# Reading an antibody interface on 8-oxo-dGTP diphosphatase

The target is 8-oxo-dGTP diphosphatase from Fusobacteriaceae, a kind of enzyme that breaks down an oxidized DNA building block.

Target sequence: MKKVIEVVGAILENSNGEIFCAMRPEGKTFPGMWEFPGGKIEHNEEPEKALEREILEELNIYIRTGELFDEVEKEYEKFIINLLCYRCTILDFSGFKLLEHQDFKWVKKEELKNLNWVPTDIPTVDKLMNSL

The binder is an antibody Fv with a heavy chain (HC) and a light chain (LC). Numbering runs sequentially along each chain, and residues without an HC or LC label belong to the target.

Starting design: VH: EVQLQQSGPELVKPGASVKISCKASGYTFTKHDLNWVKQSPEKSLEWIGEMDPEDGDTTYNQNFKAKATLTVDQSSSTAYMQLKSLTSEDSAVYYCARELENGDDYLLTALDVWGTGTTVTVSS VL: DIQMTQSPASLSASVGATVTITCRTSENVFNQLAWYQQRQGKSPQLLVYAARNLLDGVPSRFSGSGSGTQYSLKINSLQSEDVARYYCQHTFFYPSTFGGGTQLEIK

Structure prediction before any mutation:
């Protein structure tokens, strides 16, 4: 039975309707590929709290987790990723800093497919593009 | 200290079977998958398979599926590999090895602790 | 299966030199690549995981680099205790496979 990894991701949208996208660092799997920022849910941790913790750790900003936007199961040869993507409200962006990712972009929804996405994130990208 | 202590050397006849043990200590046995690796006399390394010690789930290299059987006894924190129908091609050093646990990335499966090795010699 | 082409097969260098061992993979392994050192008569020991992460306790003169299908292990300021056989391993696909090894000697 393949290992299942529970992951949360943040859909961050600015006032121009652009989506925050982050590029994975060279020291991790799928280096240089794009993702919604987030990470693993820790032991006994609620998904919403995991997401708020991860965004603070990775981007040094404060968010409030909103509604679940998408739930994706992606099967790789050695593992399965269960990704929960939440719409989020940015509470305080003033401290923004890339602490783990190597790059970021604010991208219009219609242009999201121009990035080289981690395969797990593609269904959510498609859903965002279709919800225009 | 994390250790994987393997059983001692085996000298066996062709056609026989051998069961190699790998006793883990110094960590939570069920938190890390175990791998088995063959090292030939020519020093090449071949991955045999991996096992999740929590539920006994096993994935084999197709080349070893008819040769090796991986089992575990959680109560003694011991993994086993049985090799059957031995030939001279099976003469090698066999290692058990623990996978690294990484909580910050998807799956990092490097082998951070290796067993002491078990030399199997199949006599003619 | 992922073919792992490790080069050179053997290498001789002086103490203090910088050496590089390469590992090419037949497909992208997405940085799921490890480097091992095996001293004569000993079990292998992990040096580098996920292409560039140095395991705690490994001397900083060792470093890993690369991505995609090409990876390298670099040893700066080579020391006599670095005489060993070195292997790369990918771990992204089944079966996991190893490079053929590189024997490092001091001349």
């Amino acid at each position: 039975m393949k290992k299942v990894i529970e992951v949360v991701g943040a859909i961050l949208e600015n006032s121009n309707g652009e989506i925050f996208c982050a590029m994975r660092p060279e020291g991790k799997t799928f280096p240089g590929m794009w993702e919604f920022p987030g990470g693993k849910i820790e032991h006994n941790e609620e998904p919403e709290k995991a997401l708020e913790r991860e965004i603070l750790e990775e981007l040094n900003i404060y968010i409030r987790t909103g509604e679940l936007f998408d739930e994706v199961e992606k099967e790789y040869e050695k593992f399965i990723i269960n990704l929960l993507c939440y719409r989020c409200t940015i509470l305080d962006f003033s401290g923004f800093k890339l602490l783990e990712h190597q790059d970021f972009k604010w991208v219009k929804k219609e242009e999201l497919k121009n990035l080289n996405w981690v395969p797990t994130d593609i269904p959510t990208v498609d859903k965002l593009m279709n919800s225009l | 200290e994390v250790q994987l202590q393997q059983s001692g050397p085996e000298l066996v006849k062709p056609g026989a079977s051998v069961k190699i043990s790998c006793k883990a200590s110094g960590y939570t046995f069920t938190k890390h998958d175990l791998n088995w690796v063959k090292q030939s006399p020519e020093k090449s390394l071949e991955w045999i398979g991996e096992m999740d010690p929590e539920d006994g789930d096993t994935t084999y290299n197709q080349n070893f599926k008819a040769k090796a059987t991986l089992t575990v006894d959680q109560s003694s924190s011991t993994a086993y590999m049985q090799l059957k129908s031995l030939t001279s091609e099976d003469s090698a050093v066999y290692y058990c090895a623990r996978e690294l646990e990484n909580g910050d990335d998807y799956l990092l499966t490097a082998l951070d602790v290796w067993g002491t090795g078990t030399t199997v010699t199949v006599s003619s | 299966d992922i073919q792992m082409t490790q080069s050179p097969a053997s290498l001789s260098a002086s103490v203090g030199a910088t050496v590089t061992i390469t590992c090419r993979t037949s497909e992208n392994v997405f940085n799921q690549l490890a480097w091992y050192q095996q001293r004569q008569g000993k079990s292998p020991q992990l040096l580098v995981y996920a292409a560039r992460n140095l395991l705690d306790g490994v001397p900083s003169r060792f470093s890993g680099s690369g991505s995609g299908t090409q990876y390298s292990l670099k040893i700066n300021s080579l020391q006599s205790e670095d005489v060993a056989r070195y292997y790369c391993q990918h771990t992204f696909f089944y079966p996991s496979t190893f490079g053929g090894g590189t024997q490092l000697e001091i001349k």

The site is mostly loops and strands. It includes the N-terminus, a loop from Glu26 to Pro31, another from Tyr76 to Phe79, and strand residues such as Ile5, Arg24, Lys40 and Ile81. Every structure here is computed, as is every verdict on whether a swap helps, harms or preserves binding.

## The CDR3 loops

Round 1. How would HC Y106R change the interaction with the target?

Result: It is predicted to weaken it greatly. HC Tyr106 rests against Phe30, Phe79 and Ile81, whereas the arginine variant cannot be placed with confidence. A positive charge is probably a poor substitute for a ring among these hydrophobic side chains. The starting design remains the running best.

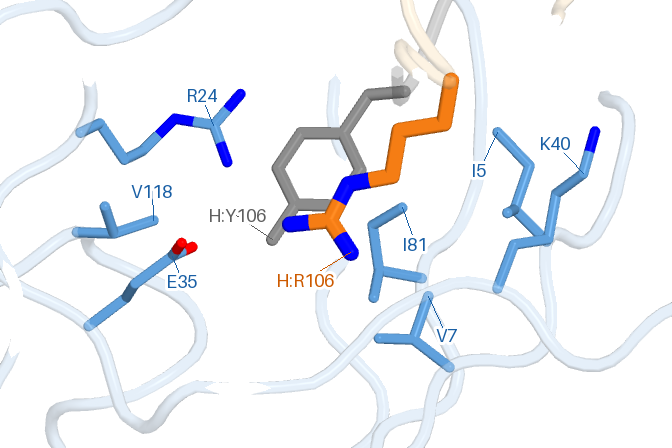
HC Y106R near Ile5, Arg24, Glu35, Lys40 and Ile81, with the old side chain in gray, the new one in orange and target residues in blue. Throughout, dashed lines are the polar contacts of just the one model drawn; the description keeps to bonds found in a majority of the models.

Round 2. Is LC T91W a cause for concern about binding?

Result: Yes, binding is predicted to worsen. LC Thr91 hydrogen-bonds to Lys78 through its backbone, and the tryptophan variant yields no reliable pose. The bulky ring may disturb the loop that presents this backbone, though there are no new contacts to confirm it. The swap is dropped.

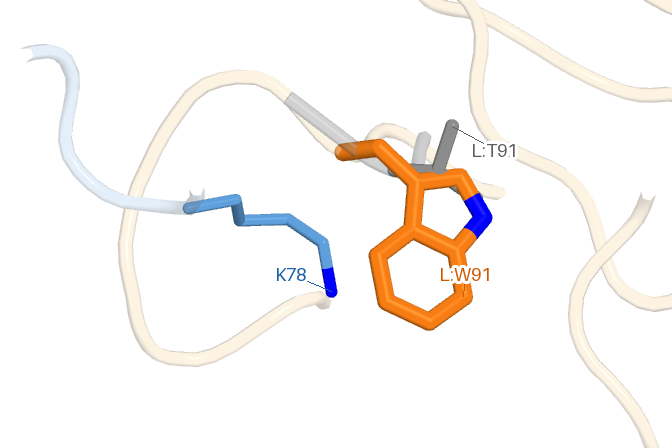
LC T91W beside Lys78.

Round 3. What does HC L108A do to the binder's affinity?

Result: It raises the predicted affinity sharply. HC Leu108 has no stable contact with the target, and alanine only grazes Thr29. The gains appear elsewhere: HC Asp55 hydrogen-bonds to the Met1 backbone, HC Glu99 forms a salt bridge with Lys78, and HC Leu107 reaches Ile81. Removing bulk plausibly lets the loop settle more closely. This design becomes the running best.

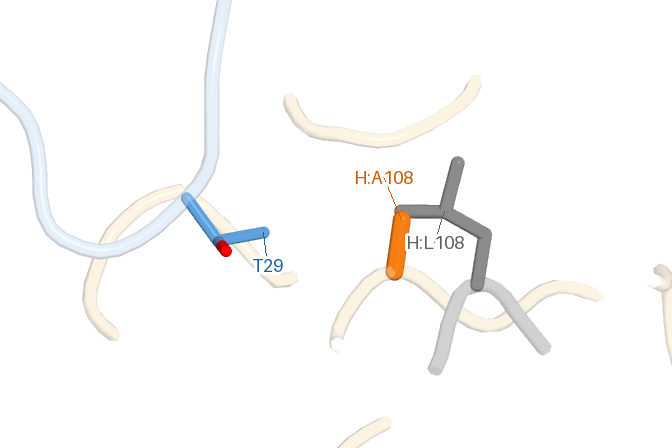
HC L108A beside Thr29.

## The edges of the site

Round 4. How would LC F30L/F93L change the interaction?

Result: It is expected to weaken it greatly. LC Leu30 keeps the backbone hydrogen bond and packing with the target's Phe30 but loses Met33. LC Leu93 only brushes Glu77, against which phenylalanine packs. Nearby, LC Phe92 loses its hold on Phe30, Tyr76 and Phe79. The broad rings may support this whole aromatic cluster, although the cost cannot be divided between the swaps. Neither is kept.

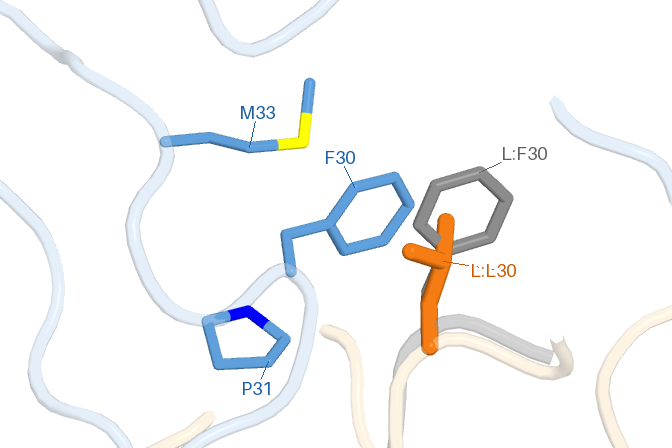
LC F30L beside the target's Phe30, Pro31 and Met33.

Round 5. Is there reason to worry about HC D57E/LC N31S?

Result: Yes, predicted binding is much worse. HC Glu57 keeps the packing on Met1 and adds a hydrogen bond to its backbone. LC Ser31 still touches Pro31 but lacks asparagine's hydrogen bonds to the Glu26 and Lys28 backbone, perhaps because it is too short. HC Glu50 and HC Glu99 also lose their salt bridges to Lys78, and HC Asp55 its bond to Met1. Either swap could be responsible, and the running best stands.

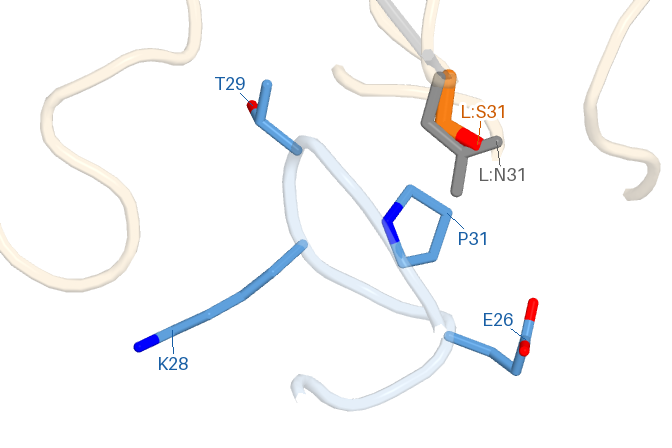
LC N31S beside Glu26, Lys28, Thr29 and Pro31.

## Along HC CDR3

Round 6. What does HC G103E/L107P do to affinity?

Result: It raises it, according to the prediction. HC Gly103 has no lasting contact, and glutamate just skims Lys40. HC Pro107 lies against Ile5 and Phe79, where leucine contacts Phe30, Phe79 and Ile81. HC Asp104 takes over the Arg24 salt bridge from HC Asp105, packs against Lys28 and hydrogen-bonds to the Thr29 backbone, while the salt bridges to Lys78 disappear.

Losing a glycine and gaining a proline both restrict a backbone, so the pair may hold the loop in a better-fitting shape. Neither swap can claim the credit alone, and both enter the running best.

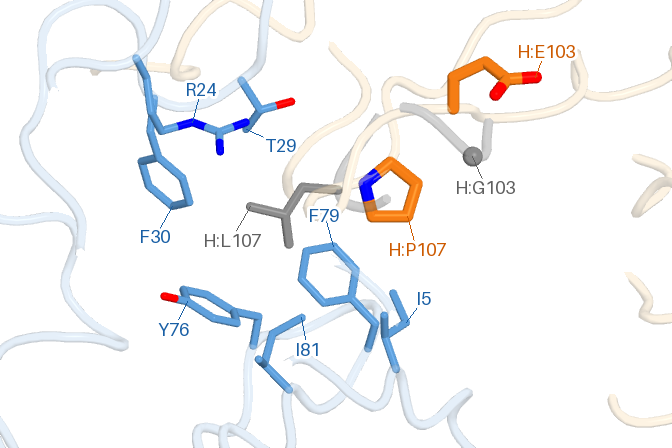
HC G103E/L107P with Ile5, Arg24, Thr29, Phe30, Tyr76, Phe79 and Ile81.

Round 7. How would HC D104Y/LC F93K change the interaction?

Result: It is predicted to weaken it. HC Tyr104 gives up the Arg24 salt bridge and the Thr29 hydrogen bond, making only glancing contact with Gly27, Lys28 and Lys40. HC Asp105 regains Arg24 but leaves Gly39 and Lys40. LC Lys93 packs on Glu77 much as phenylalanine does. Losing a compact acid among basic residues seems the likelier cause, but the swaps are not separated. Both are dropped.

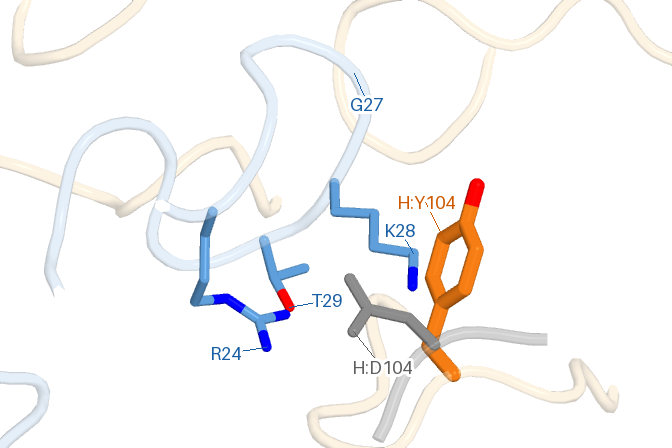
HC D104Y among Arg24, Gly27, Lys28 and Thr29.

Round 8. Is HC L100F a cause for concern?

Result: No, it should enhance binding, by the prediction. Neither leucine nor phenylalanine makes steady contact with the target here. Even so, HC Glu101 gains a salt bridge to Lys3, the HC Asp104 backbone hydrogen-bonds to Lys40, and HC Tyr106 reaches Thr120, while HC Asp105 stops packing on Lys40. The ring may brace the loop from within the antibody. The swap joins the running best.

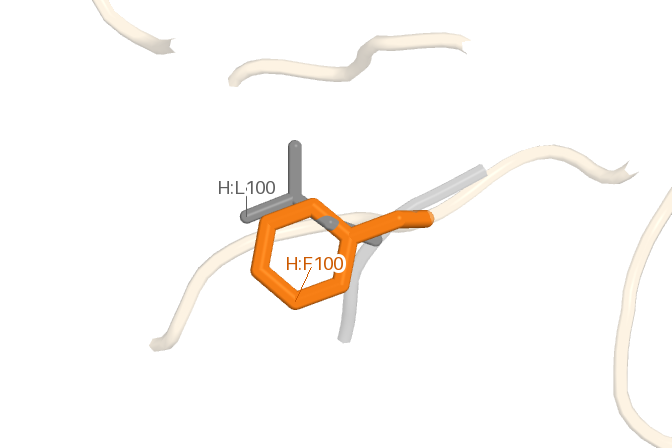
HC L100F, with no target residue near enough to be drawn.

## LC CDR1, HC CDR2 and the basic patch

Round 9. What does LC F30Y do to affinity?

Result: It lowers the predicted affinity. Tyrosine preserves the backbone hydrogen bond to the target's Phe30 and the packing on Phe30 and Met33, so its own contacts do not explain the drop. HC Asp104 does lose its hydrogen bonds to Thr29, which may reflect a shift caused by the added hydroxyl. LC Phe30 stays.

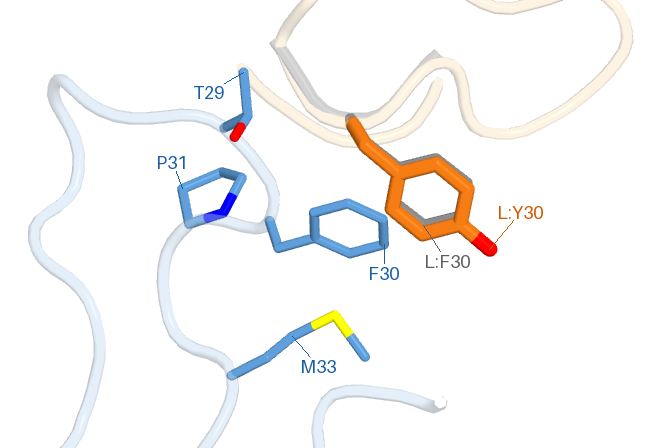
LC F30Y beside the target's Thr29, Phe30, Pro31 and Met33.

Round 10. How would HC D57R change the interaction?

Result: It likely wouldn't, as predicted binding is about the same. HC Asp57 hydrogen-bonds to the Met1 backbone, while arginine simply leans against Met1. Tolerance of a reversed charge suggests that this contact at the target's N-terminus contributes little. The running best is unchanged.

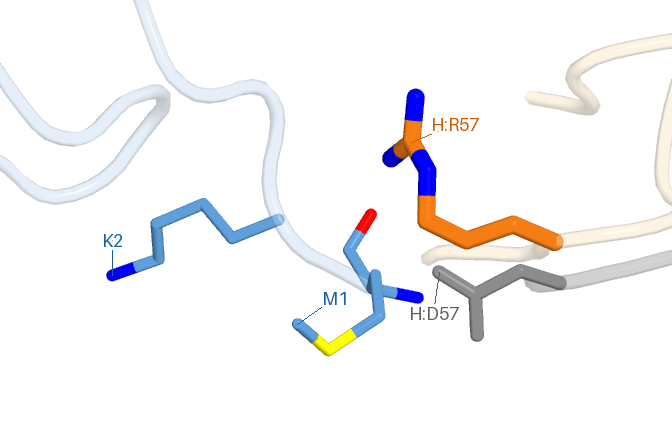
HC D57R beside Met1 and Lys2.

Round 11. Is there reason to worry about HC D104Q/LC N31R?

Result: Yes, binding is predicted to worsen greatly. Neutral HC Gln104 loses the Arg24 salt bridge and the hydrogen bonds to Thr29 and Lys40. HC Asp105 again turns to Arg24 at the expense of Gly39 and Lys40. LC Arg31 gains a salt bridge to Glu26 but loses the bond to the Lys28 backbone, and LC Phe30 loses its backbone bond to the target's Phe30. The new charge pair apparently cannot offset the disrupted network, to which both swaps may contribute. Neither is kept.

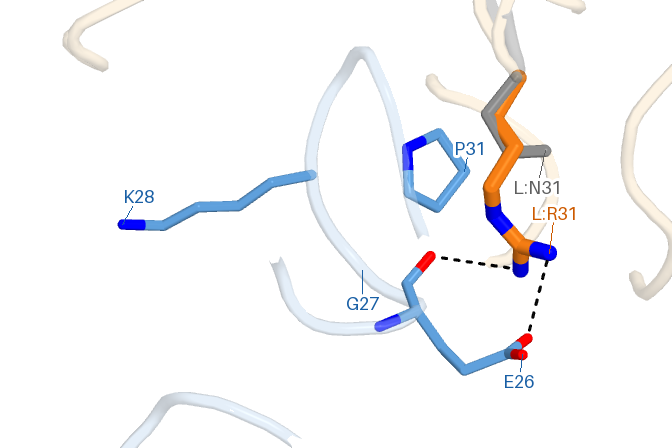
LC N31R beside Glu26, Gly27, Lys28 and Pro31.

## The hydrophobic pocket and its rim

Round 12. What does HC D104R/Y106L do to affinity?

Result: It lowers the predicted affinity sharply. HC Arg104 holds none of aspartate's contacts, plausibly because Arg24, Lys28 and Lys40 repel it. HC Leu106 still meets Phe30, Phe79 and Ile81 but lacks tyrosine's reach to Arg24, Thr29, Tyr76, Val118 and Thr120. New salt bridges from HC Asp105 to Arg24 and from LC Arg52 to Glu26 do not rescue the pair, which is dropped.

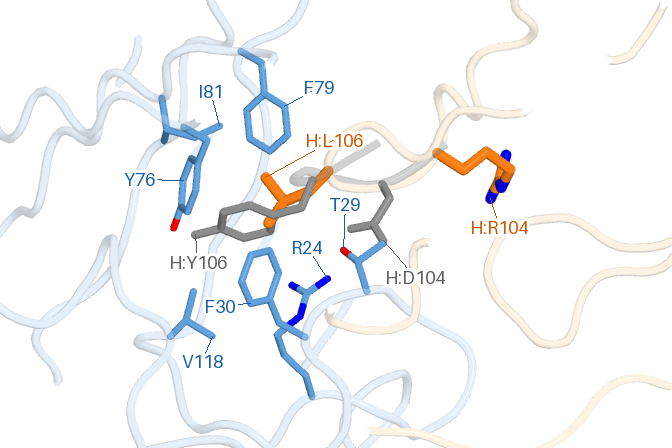
HC D104R/Y106L with Arg24, Thr29, Phe30, Tyr76, Phe79, Ile81 and Val118.

Round 13. How would LC F30P change the interaction?

Result: It is expected to weaken it. Proline keeps the backbone bond and packing with the target's Phe30 and touches Thr29, but it loses Met33, as leucine does in round 4. Reach may matter here, though the tyrosine in round 9 shows that touching Met33 is not sufficient. The running best stands.

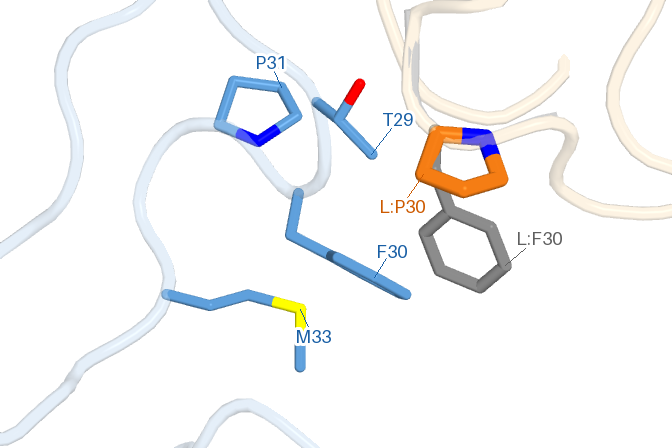
LC F30P beside the target's Thr29, Phe30, Pro31 and Met33.

Round 14. Is HC E103D/Y106L a cause for concern?

Result: No, it seems to leave predicted binding about where it is. HC Asp103 forms a salt bridge with Lys40, where glutamate only brushes Lys28. HC Leu106 keeps Arg24, Phe30, Tyr76, Phe79, Ile81 and its backbone bond to Thr29, but gives up Val118 and Thr120. HC Asp104 loses its hydrogen bonds to Thr29 and Lys40, while HC Asp105 gains a salt bridge to Arg24.

Leucine is therefore tolerated in this pairing, which points toward HC D104R as the main problem in round 12, although HC Asp103 may be compensating here. The running best is unchanged.

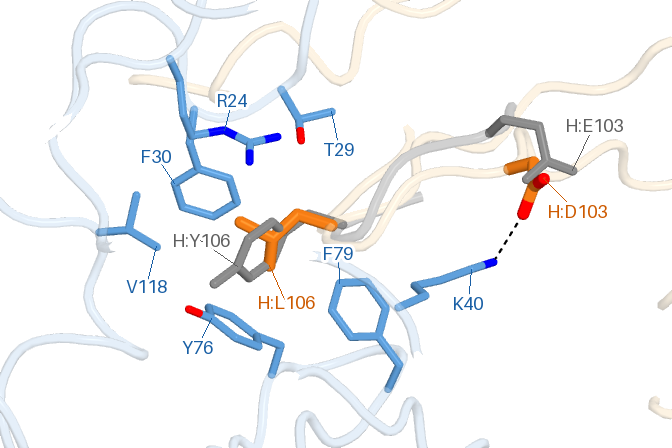
HC E103D/Y106L with Arg24, Thr29, Phe30, Lys40, Tyr76, Phe79 and Val118.

## What the target wants from a binder

The best design comes from round 8 and carries HC L100F/G103E/L107P/L108A with the original LC. It has a confidently modelled interface and is predicted to bind far better than the start.

Final design: VH: EVQLQQSGPELVKPGASVKISCKASGYTFTKHDLNWVKQSPEKSLEWIGEMDPEDGDTTYNQNFKAKATLTVDQSSSTAYMQLKSLTSEDSAVYYCAREFENEDDYPATALDVWGTGTTVTVSS VL: DIQMTQSPASLSASVGATVTITCRTSENVFNQLAWYQQRQGKSPQLLVYAARNLLDGVPSRFSGSGSGTQYSLKINSLQSEDVARYYCQHTFFYPSTFGGGTQLEIK

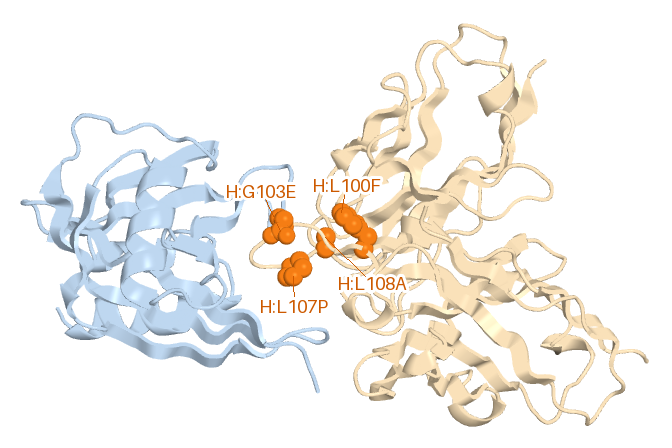
The whole final complex, with the target in pale blue, the binder in pale orange and side chains that differ from the start as orange spheres.

The predictions favor an HC CDR3 that presents an acid and a hydrophobic side chain close together. HC Asp104 engages Arg24, Lys28, Thr29 and Lys40, and every design replacing it fares worse, though each carries a second swap. HC Tyr106 fills the pocket around Phe30, Tyr76, Phe79 and Ile81, where leucine can be tolerated.

Loop shape appears to matter too. The favored loop has a small HC Ala108, an aromatic HC Phe100, and HC Glu103 together with HC Pro107. Of these, only the proline packs firmly against the target.

On the LC, the predictions favor Phe30 over tyrosine or proline and, less certainly, the retention of Asn31 for hydrogen bonds to the target's backbone. LC Phe92, LC Phe93 and LC Tyr94 cover the edge from Tyr76 to Lys78, while HC position 57 looks permissive. The changes to avoid are arginine at HC 106, loss of the acid at HC 104, a bulky ring at LC 91, and trimming LC Phe30 and LC Phe93 together.